# Designing a minibinder against a MaoC-like domain

The target is a MaoC-like domain-containing protein from Alphaproteobacteria.

Target sequence: MSAPSGQSEGCVMADRSNHYALPDNLDLGQLQTTPEMTERYAALTDDYNPIHVDADFASKTAFGAPIIHGTMGLNLLVDALETTFGESFPELRIDVRFIRPVRVGSTIRARGRLADSNDRRYEIFVETETGDRAVEGTCSLGPPAPTSARDSAKGNNPEDHS

Starting binder sequence: MALRVRLPLSEVPEEERSRVSPGEARKRAKDAFKRIAAALDEEVAREARGEEEEEEKEVSVEIRAFPRLELFRLLLRSPR

Predicted complex (target, then binder):
């Protein structure tokens, strides 16, 4: 059995179910954190806790090095979910917990996995490049916004240009 | 560290939504993030001192406006 033929269906561009289907996996973006970024985030949020921005201070703590603001991972999730689903699902809800701090310099990546398509519920999480989970929880999309698709079905029209 | 945050981003009544300006919505979202940050700072301080992890704590924050924050867009989409 050296070469089973992969008989997928042919290339079908059918669009009949795309606006109803929820993707199984979400790429919710990533952020390579840097000291410059934490300094900017501190200025924008007015959060100058020295554990985030002062390497000498952080070196004397149990962390040994600066950590990013915990809200940066939440920020990545909220921005991406609102951008992805906010118009179609205006009642979305996010429920997360913070698991582990992240060192400045790490890359964080936010992702989601469809947990229950009937409930429109995703597991969501933020991990470092080494797989350390920093934030995890769920996003429940709730009911979809009313669409105007019903109105387009009435757009029949006589074309009287002959 | 074990801090839980619940964000009911979409639980704003329709009549309240039409009364909240975009500027007020941003302020409410920023204030909510500040409360979350303060709770996180308490947990970070304990962990920075090397104290043993205690039971999971939960902080609930009510956000009554949609938190589409231009602040976070500026950070995530900074110029090159």
């Amino acid at each position: 059995m050296s070469a089973p033929s992969g008989q997928s269906e042919g290339c079908v561009m059918a669009d009949r179910s795309n606006h109803y289907a929820l993707p199984d996996n979400l790429d919710l973006g990533q952020l390579q954190t840097t000291p410059e970024m934490t300094e900017r985030y501190a200025a924008l949020t007015d959060d100058y806790n020295p554990i985030h921005v002062d390497a000498d201070f952080a070196s004397k703590t149990a962390f040994g090095a600066p950590i990013i603001h915990g809200t940066m991972g939440l920020n990545l999730l909220v921005d991406a979910l609102e951008t992805t689903f906010g118009e179609s699902f205006p009642e979305l809800r996010i429920d997360v917990r913070f698991i582990r701090p992240v060192r400045v310099g790490s890359t964080i990546r936010a992702r989601g996995r469809l947990a229950d398509s009937n409930d429109r519920r995703y597991e969501i999480f933020v991990e470092t490049e080494t797989g350390d989970r920093a934030v995890e929880g769920t996003c429940s999309l709730g009911p979809p916004a009313p669409t105007s698709a019903r109105d387009s079905a009435k757009g029949n029209n006589p074309e009287d240009h002959s | 560290m074990a801090l839980r945050v619940r964000l009911p981003l979409s639980e704003v009544p329709e009549e309240e939504r039409s009364r909240v300006s975009p500027g007020e919505a941003r302020k409410r979202a920023k204030d909510a993030f500040k409360r979350i940050a303060a709770a996180l700072d308490e947990e970070v301080a304990r962990e920075a001192r090397g104290e043993e992890e205690e039971e999971e704590k939960e902080v609930s924050v009510e956000i009554r406006a949609f938190p589409r924050l231009e602040l976070f867009r500026l950070l995530l989409r900074s110029p090159r």

All structures and effects on binding described here come from modeling, and none has been tested by experiment.

## The second helix and the first strand

The variant V44E/E56L is about as good a predicted binder as the starting design, which remains the parent sequence. In the binder's second helix, Val44 rests against the target's Ile51, Phe63 and Ile67. Glu44 keeps the latter two, perhaps through the nonpolar stem of its side chain. The loop mutation E56L gives up only a faint contact with target Arg97.

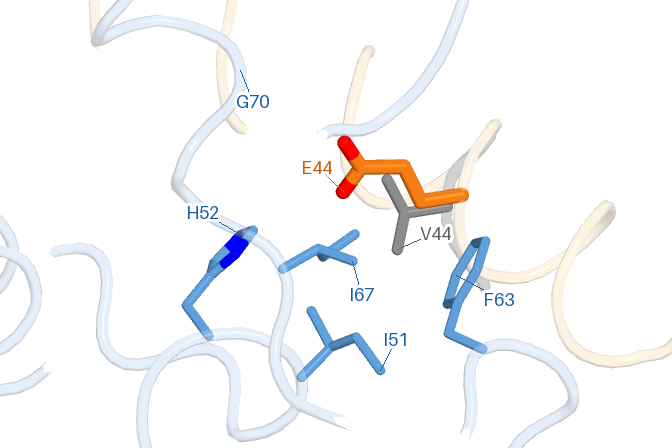
V44E near target Ile51, Phe63 and Ile67, with the old side chain in gray, the new one in orange and target residues in blue. These views use one predicted model apiece and draw its polar contacts as dashes; some don't hold up in repeat predictions, and the text doesn't count them.

L3K/E11L/A37Y/L74F is a far poorer predicted binder and cannot be placed reliably on the target. Binder Leu3 originally lies against target Phe98, an unpromising neighbor for lysine, while Ala37 grazes target Asp47 and Thr71, where tyrosine may not fit. Either could contribute, but the four mutations cannot be separated.

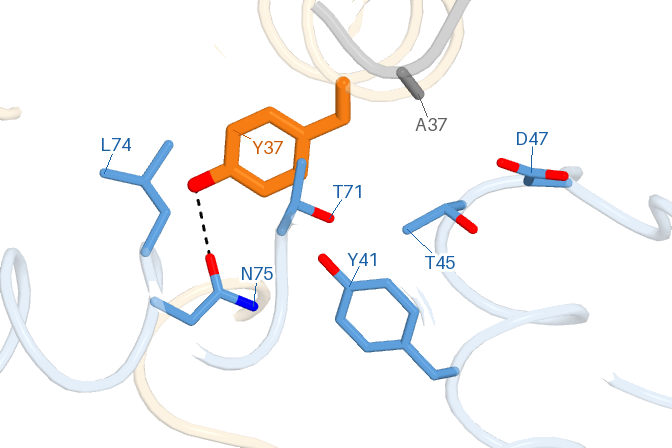
A37Y beside target Tyr41, Thr45, Asp47 and Thr71.

F72G leaves predicted binding essentially unchanged and is not retained. Phe72, in the binder's third helix, touches target Asn75, whereas glycine makes no lasting contact. The ring apparently contributes little in this parent sequence.

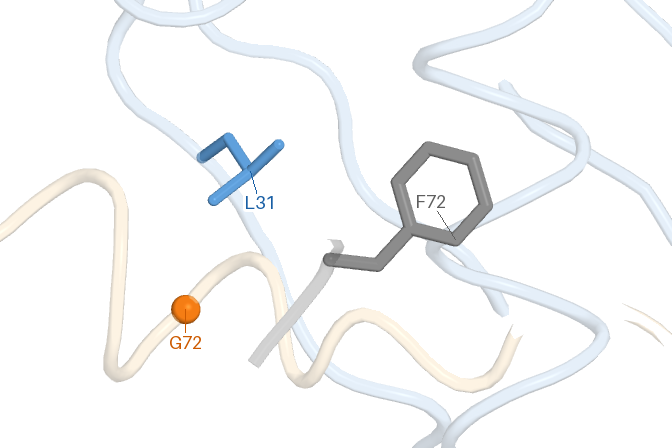
F72G near target Leu31, with the old binder overlaid on the new pose.

V5D yields a poorer predicted binder. Val5, in the binder's first strand, forms backbone hydrogen bonds with target Val96 and leans against Phe98. Asp5 does neither, and the binder repositions, with its Val59 replacing Leu3 as the backbone partner of target Phe98. Aspartate is charged and ill suited to β-strands, which probably disfavors the original pairing.

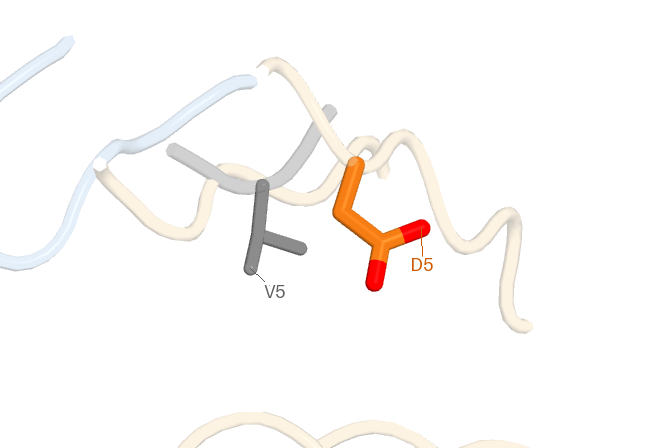
V5D, with the old binder overlaid on the new pose and no target residue close enough to draw.

With L3F/K34Y/D41F/F72L, the design becomes a far poorer predicted binder, lacking any dependable docking arrangement. In the parent sequence, Leu3 meets target Phe98 and Asp41 hydrogen-bonds to target Asn49. Adding aromatic rings at these positions and at binder position 34 may crowd the interface, though no single mutation can be blamed.

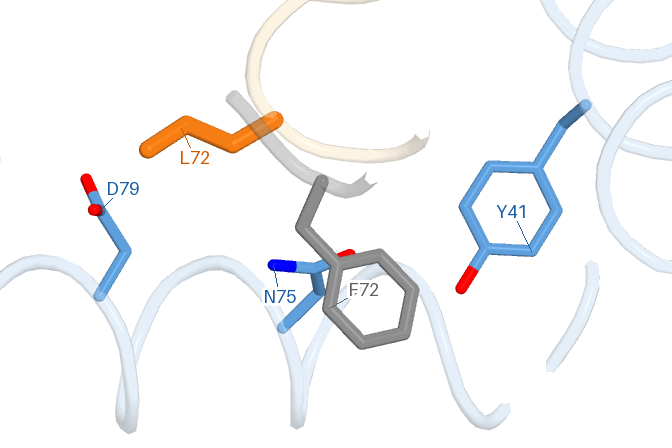
F72L beside target Tyr41, Asn75 and Asp79.

## The third helix and neighboring surfaces

L75W is neither a better nor a poorer predicted binder and is set aside. Binder Leu75 contacts target Tyr41 and Leu44, and tryptophan extends that reach to Leu31, Met37, Arg40, Met72 and Asn75. This patch seems to have room for a large ring, but touching more of it brings no clear benefit.

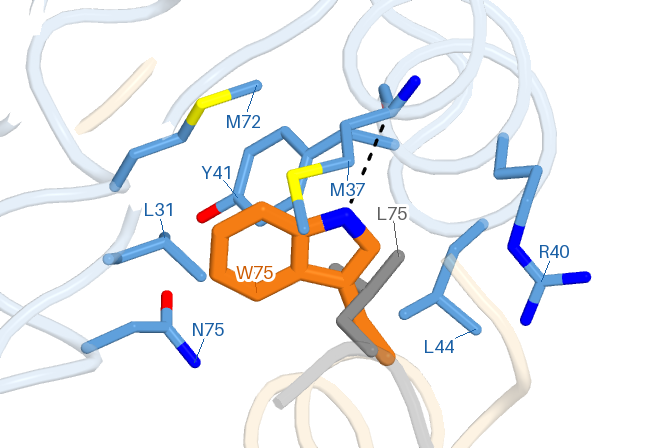
L75W among target Leu31, Met37, Arg40, Tyr41, Leu44, Met72 and Asn75.

The variant V5Y/R6D/I36G/S78W is a far poorer predicted binder, and its placement is uncertain. R6D turns a salt bridge with target Asp95 into a potential repulsion, and I36G removes a side chain that covers target Thr71, Leu74 and Phe98. The other mutations put bulky rings where the binder meets target Phe98 and Arg40. Any of these might be responsible.

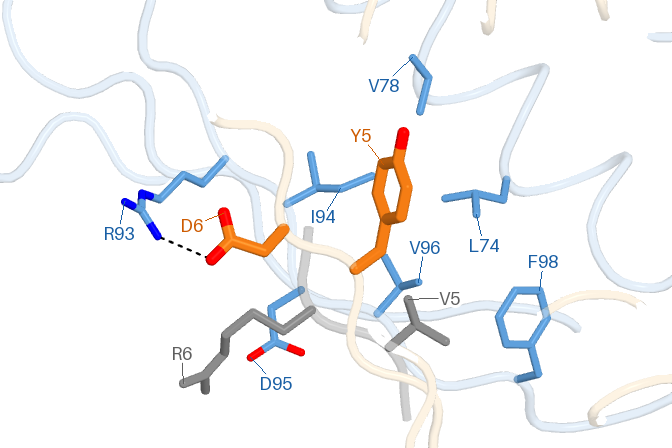
V5Y and R6D beside target Ile94, Asp95, Val96 and Phe98.

L7W/L40W/G50L/L71N also makes a far poorer predicted binder, with no trustworthy model of the complex. Binder Leu7 normally sits against target Leu74, and binder Leu40 against Gly70 and Phe98. Tryptophans may be too large there, while Asn71 would offer a polar group to target Leu44. The individual effects remain unknown.

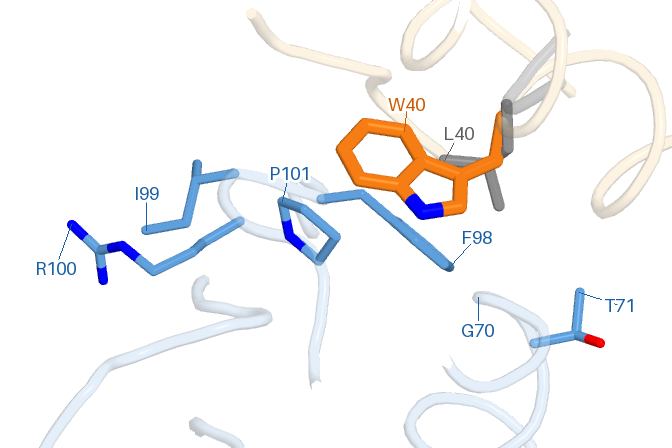
L40W near target Gly70, Thr71 and Phe98.

L3I/R68M/L75F/L76T matches the parent sequence as a predicted binder and is not carried forward. Binder Ile3 preserves the backbone bonding and side-chain contact with target Phe98, and Phe75 adds contacts with target Met37 and Met72. Binder Thr76 exchanges nonpolar contacts for a hydrogen bond to target Asp79, while Met68 loses a marginal approach to target Glu82 and Thr83. Gains and losses may cancel.

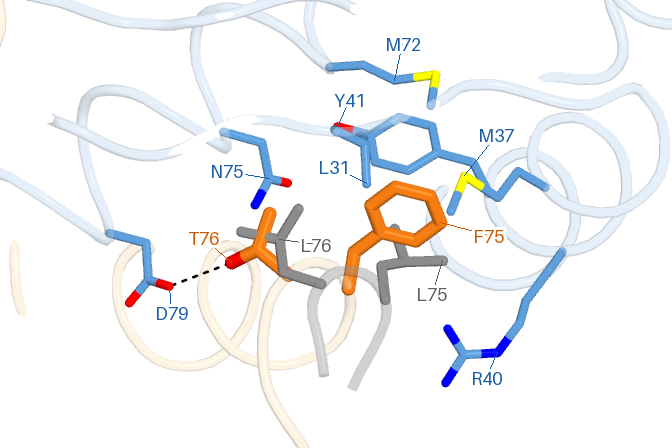
L75F and L76T near target Leu31, Met37, Tyr41, Met72 and Asp79.

## The loops and the interface rim

K30H/E56M makes no appreciable difference to predicted binding, so the parent sequence stands. Binder position 30 only brushes the target around Leu44, and position 56 around Arg97, both before and after mutation. Such peripheral contacts probably count for little.

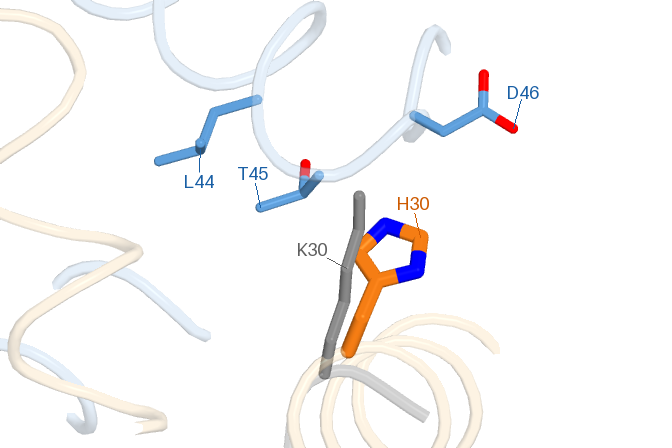
K30H near target Leu44, Thr45 and Asp46.

E53I is a far better predicted binder and becomes the parent sequence. Neither glutamate nor isoleucine at this loop position makes a persistent contact with the target. Elsewhere, binder Phe72 gains a hydrogen bond with target Asn75 involving the backbone, and a few other contacts fade. These changes do not explain so large an improvement, which may arise within the binder itself.

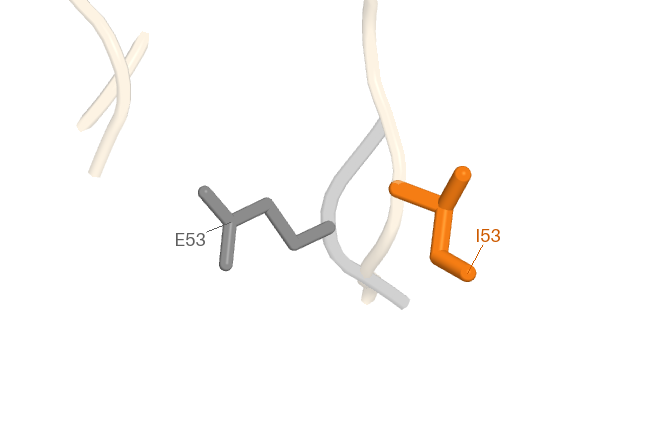
E53I, with no target residue close enough to draw.

M1F produces a far poorer predicted binder. The binder's terminal Met1 lies along target Phe98, Ile99 and Pro101, and phenylalanine keeps these neighbors while adding Arg100. A flexible chain may suit this surface better than a rigid ring, but the contacts alone do not account for the decline.

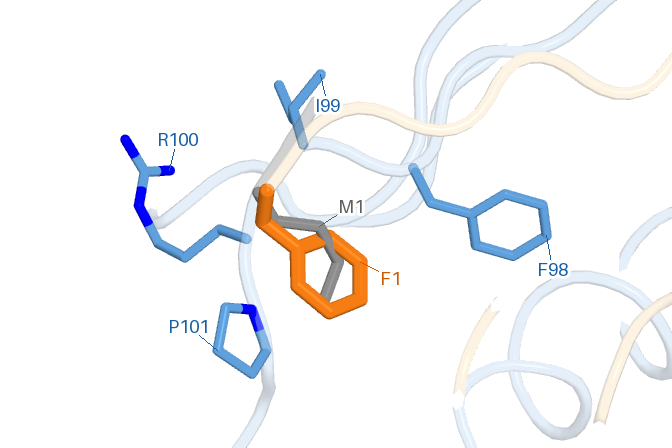
M1F beside target Phe98, Ile99, Arg100 and Pro101.

The variant E11I/K34R/E47L/L75F is a better predicted binder, and all four mutations pass into the parent sequence. Binder Ile11 keeps the backbone bond to target Pro90, reaches Glu82 and removes a negative charge from an acidic neighborhood. Leu47 offers a nonpolar side chain to target Phe63 and Pro101, which glutamate also touched. Phe75 trades target Asn75 for Met37, while Arg34 loses the salt bridge that lysine made with target Asp46. Better-matched surfaces may explain the gain, but no mutation is isolated.

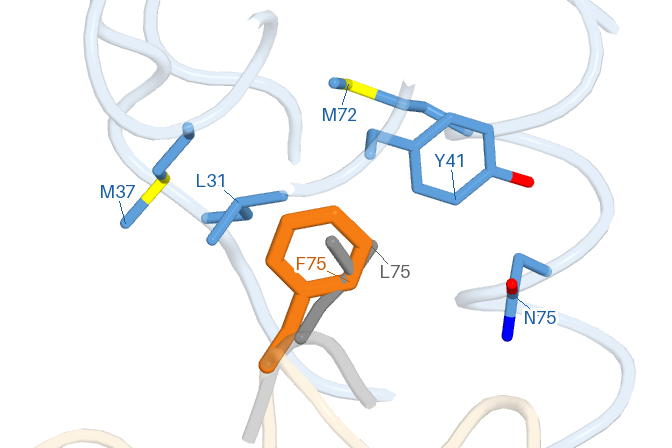
L75F among target Leu31, Met37, Tyr41, Met72 and Asn75.

E70R/P79I gives a better predicted binder and is adopted as the parent sequence. Neither original residue engages the target consistently. In the loop before the binder's third helix, Arg70 now forms salt bridges with target Asp79 and Glu82 and a hydrogen bond with Thr83, a natural match of opposite charges. At the far end of that helix, Ile79 settles against target Arg40 and Tyr41. Either mutation, or both, could supply the benefit.

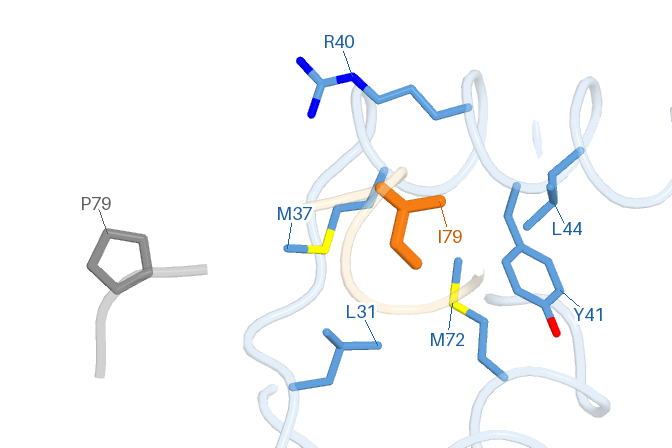
P79I near target Arg40, Tyr41 and Leu44, with the old binder overlaid on the new pose.

E56Y/L76I is a far poorer predicted binder. In this parent sequence, Glu56 forms a salt bridge with target Arg97. Tyr56 instead lies along target Phe98 through Pro101 and takes over the backbone bond to Ile99 from binder Met1 as the binder shifts. Ile76 loses contact with target Asp79. Competition for the site held by Met1 is a plausible cause, although the mutations are not tested separately.

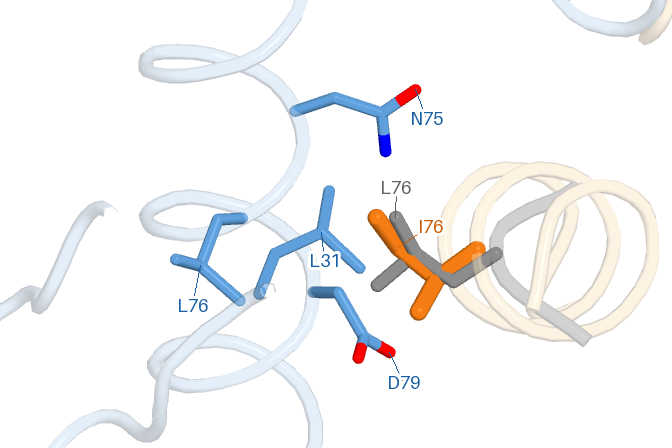
L76I beside target Leu31, Asn75, Leu76 and Asp79.

## The helical face and its flanks

I36K results in a far poorer predicted binder. Ile36, in the binder's second helix, nestles against target Thr71 and Leu74. Lysine holds neither contact, the binder moves, and its Met1 comes away from target Phe98 and Ile99. The likely explanation is that this sheltered site accommodates a charge poorly.

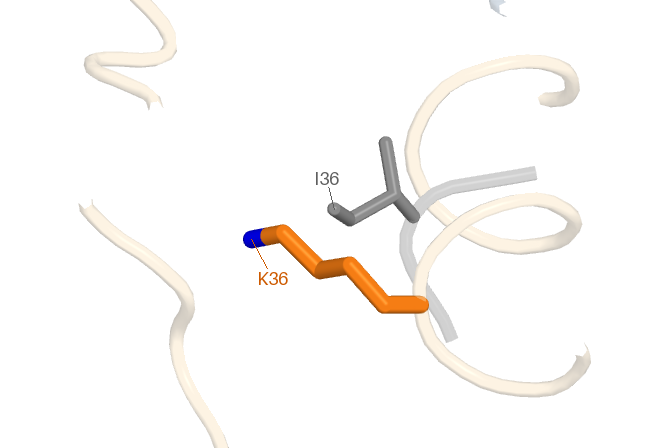
I36K, with the old binder overlaid on the new pose and no target residue close enough to draw.

The variant L3A/I11R/R70E/F75L is a far poorer predicted binder. Binder Ala3 retains the backbone bond to target Phe98, Arg11 gains a salt bridge with target Glu82, and Leu75 touches more of the surface around target Leu44. Glu70, however, loses the interactions with target Asp79, Glu82 and Thr83. That charge reversal is a reasonable suspect, though the other mutations may share responsibility.

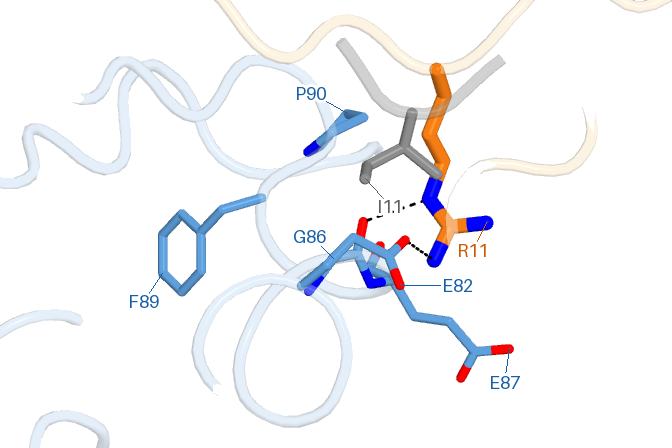
I11R near target Glu82, Gly86, Glu87 and Pro90.

F72A is a poorer predicted binder and is discarded. Binder Phe72 now rests against target Val78 and Asp79 and hydrogen-bonds with Asn75. Alanine stays close to these residues but loses the hydrogen bond and offers less surface. Since glycine was tolerated in the starting design, the ring seems to matter only in this later setting.

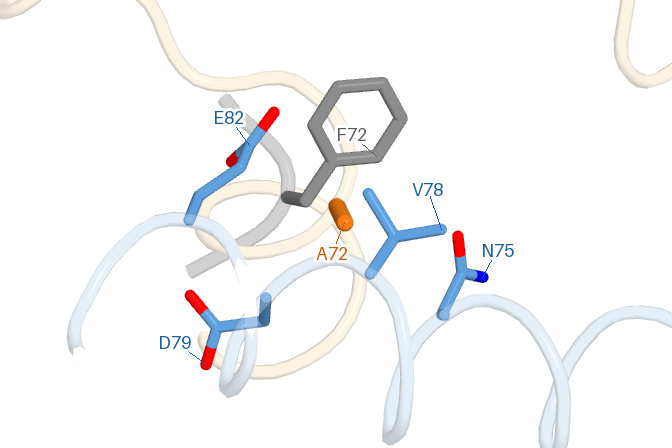
F72A beside target Asn75, Val78, Asp79 and Glu82.

## The assembled interface

The best design carries E11I/K34R/E47L/E53I/E70R/L75F/P79I. It is a far better predicted binder than the starting design, and its interface is modeled with confidence.

Final binder sequence: MALRVRLPLSIVPEEERSRVSPGEARKRAKDAFRRIAAALDEEVARLARGEEIEEEKEVSVEIRAFPRLRLFRLFLRSIR

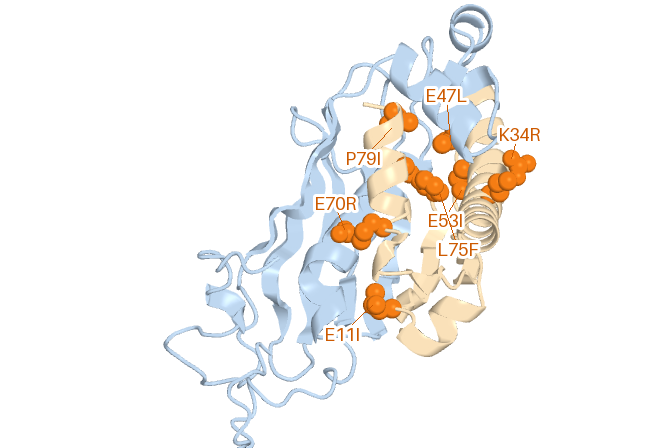
The final complex, with the target in pale blue, the binder in pale orange and side chains that differ from the start as orange spheres.

The predictions favor a binder strand that pairs with the target's backbone from Pro90 to Ile99. Nonpolar side chains occupy binder positions 3, 5, 7, 9 and 11, Arg4 and Arg6 face target Asp95, and methionine is preferred to phenylalanine at position 1. The second helix presents Phe33, Ile36 and Leu40 to the surface formed by target Gly70, Thr71, Leu74 and Phe98, although only Ile36 is tested alone.

Around target Asp79 and Glu82, the models favor positive charge, supplied by binder Arg70 and Arg73, with a ring at position 72. Binder Phe75 and Ile79 provide nonpolar cover near target Tyr41 and Leu44. Isoleucine is strongly favored over glutamate at binder position 53, despite making no stable contact.

The predictions argue against aspartate at binder position 5, lysine at position 36 and several bulky substitutions at once in the core of the interface. Additional contacts do not by themselves make a better predicted binder.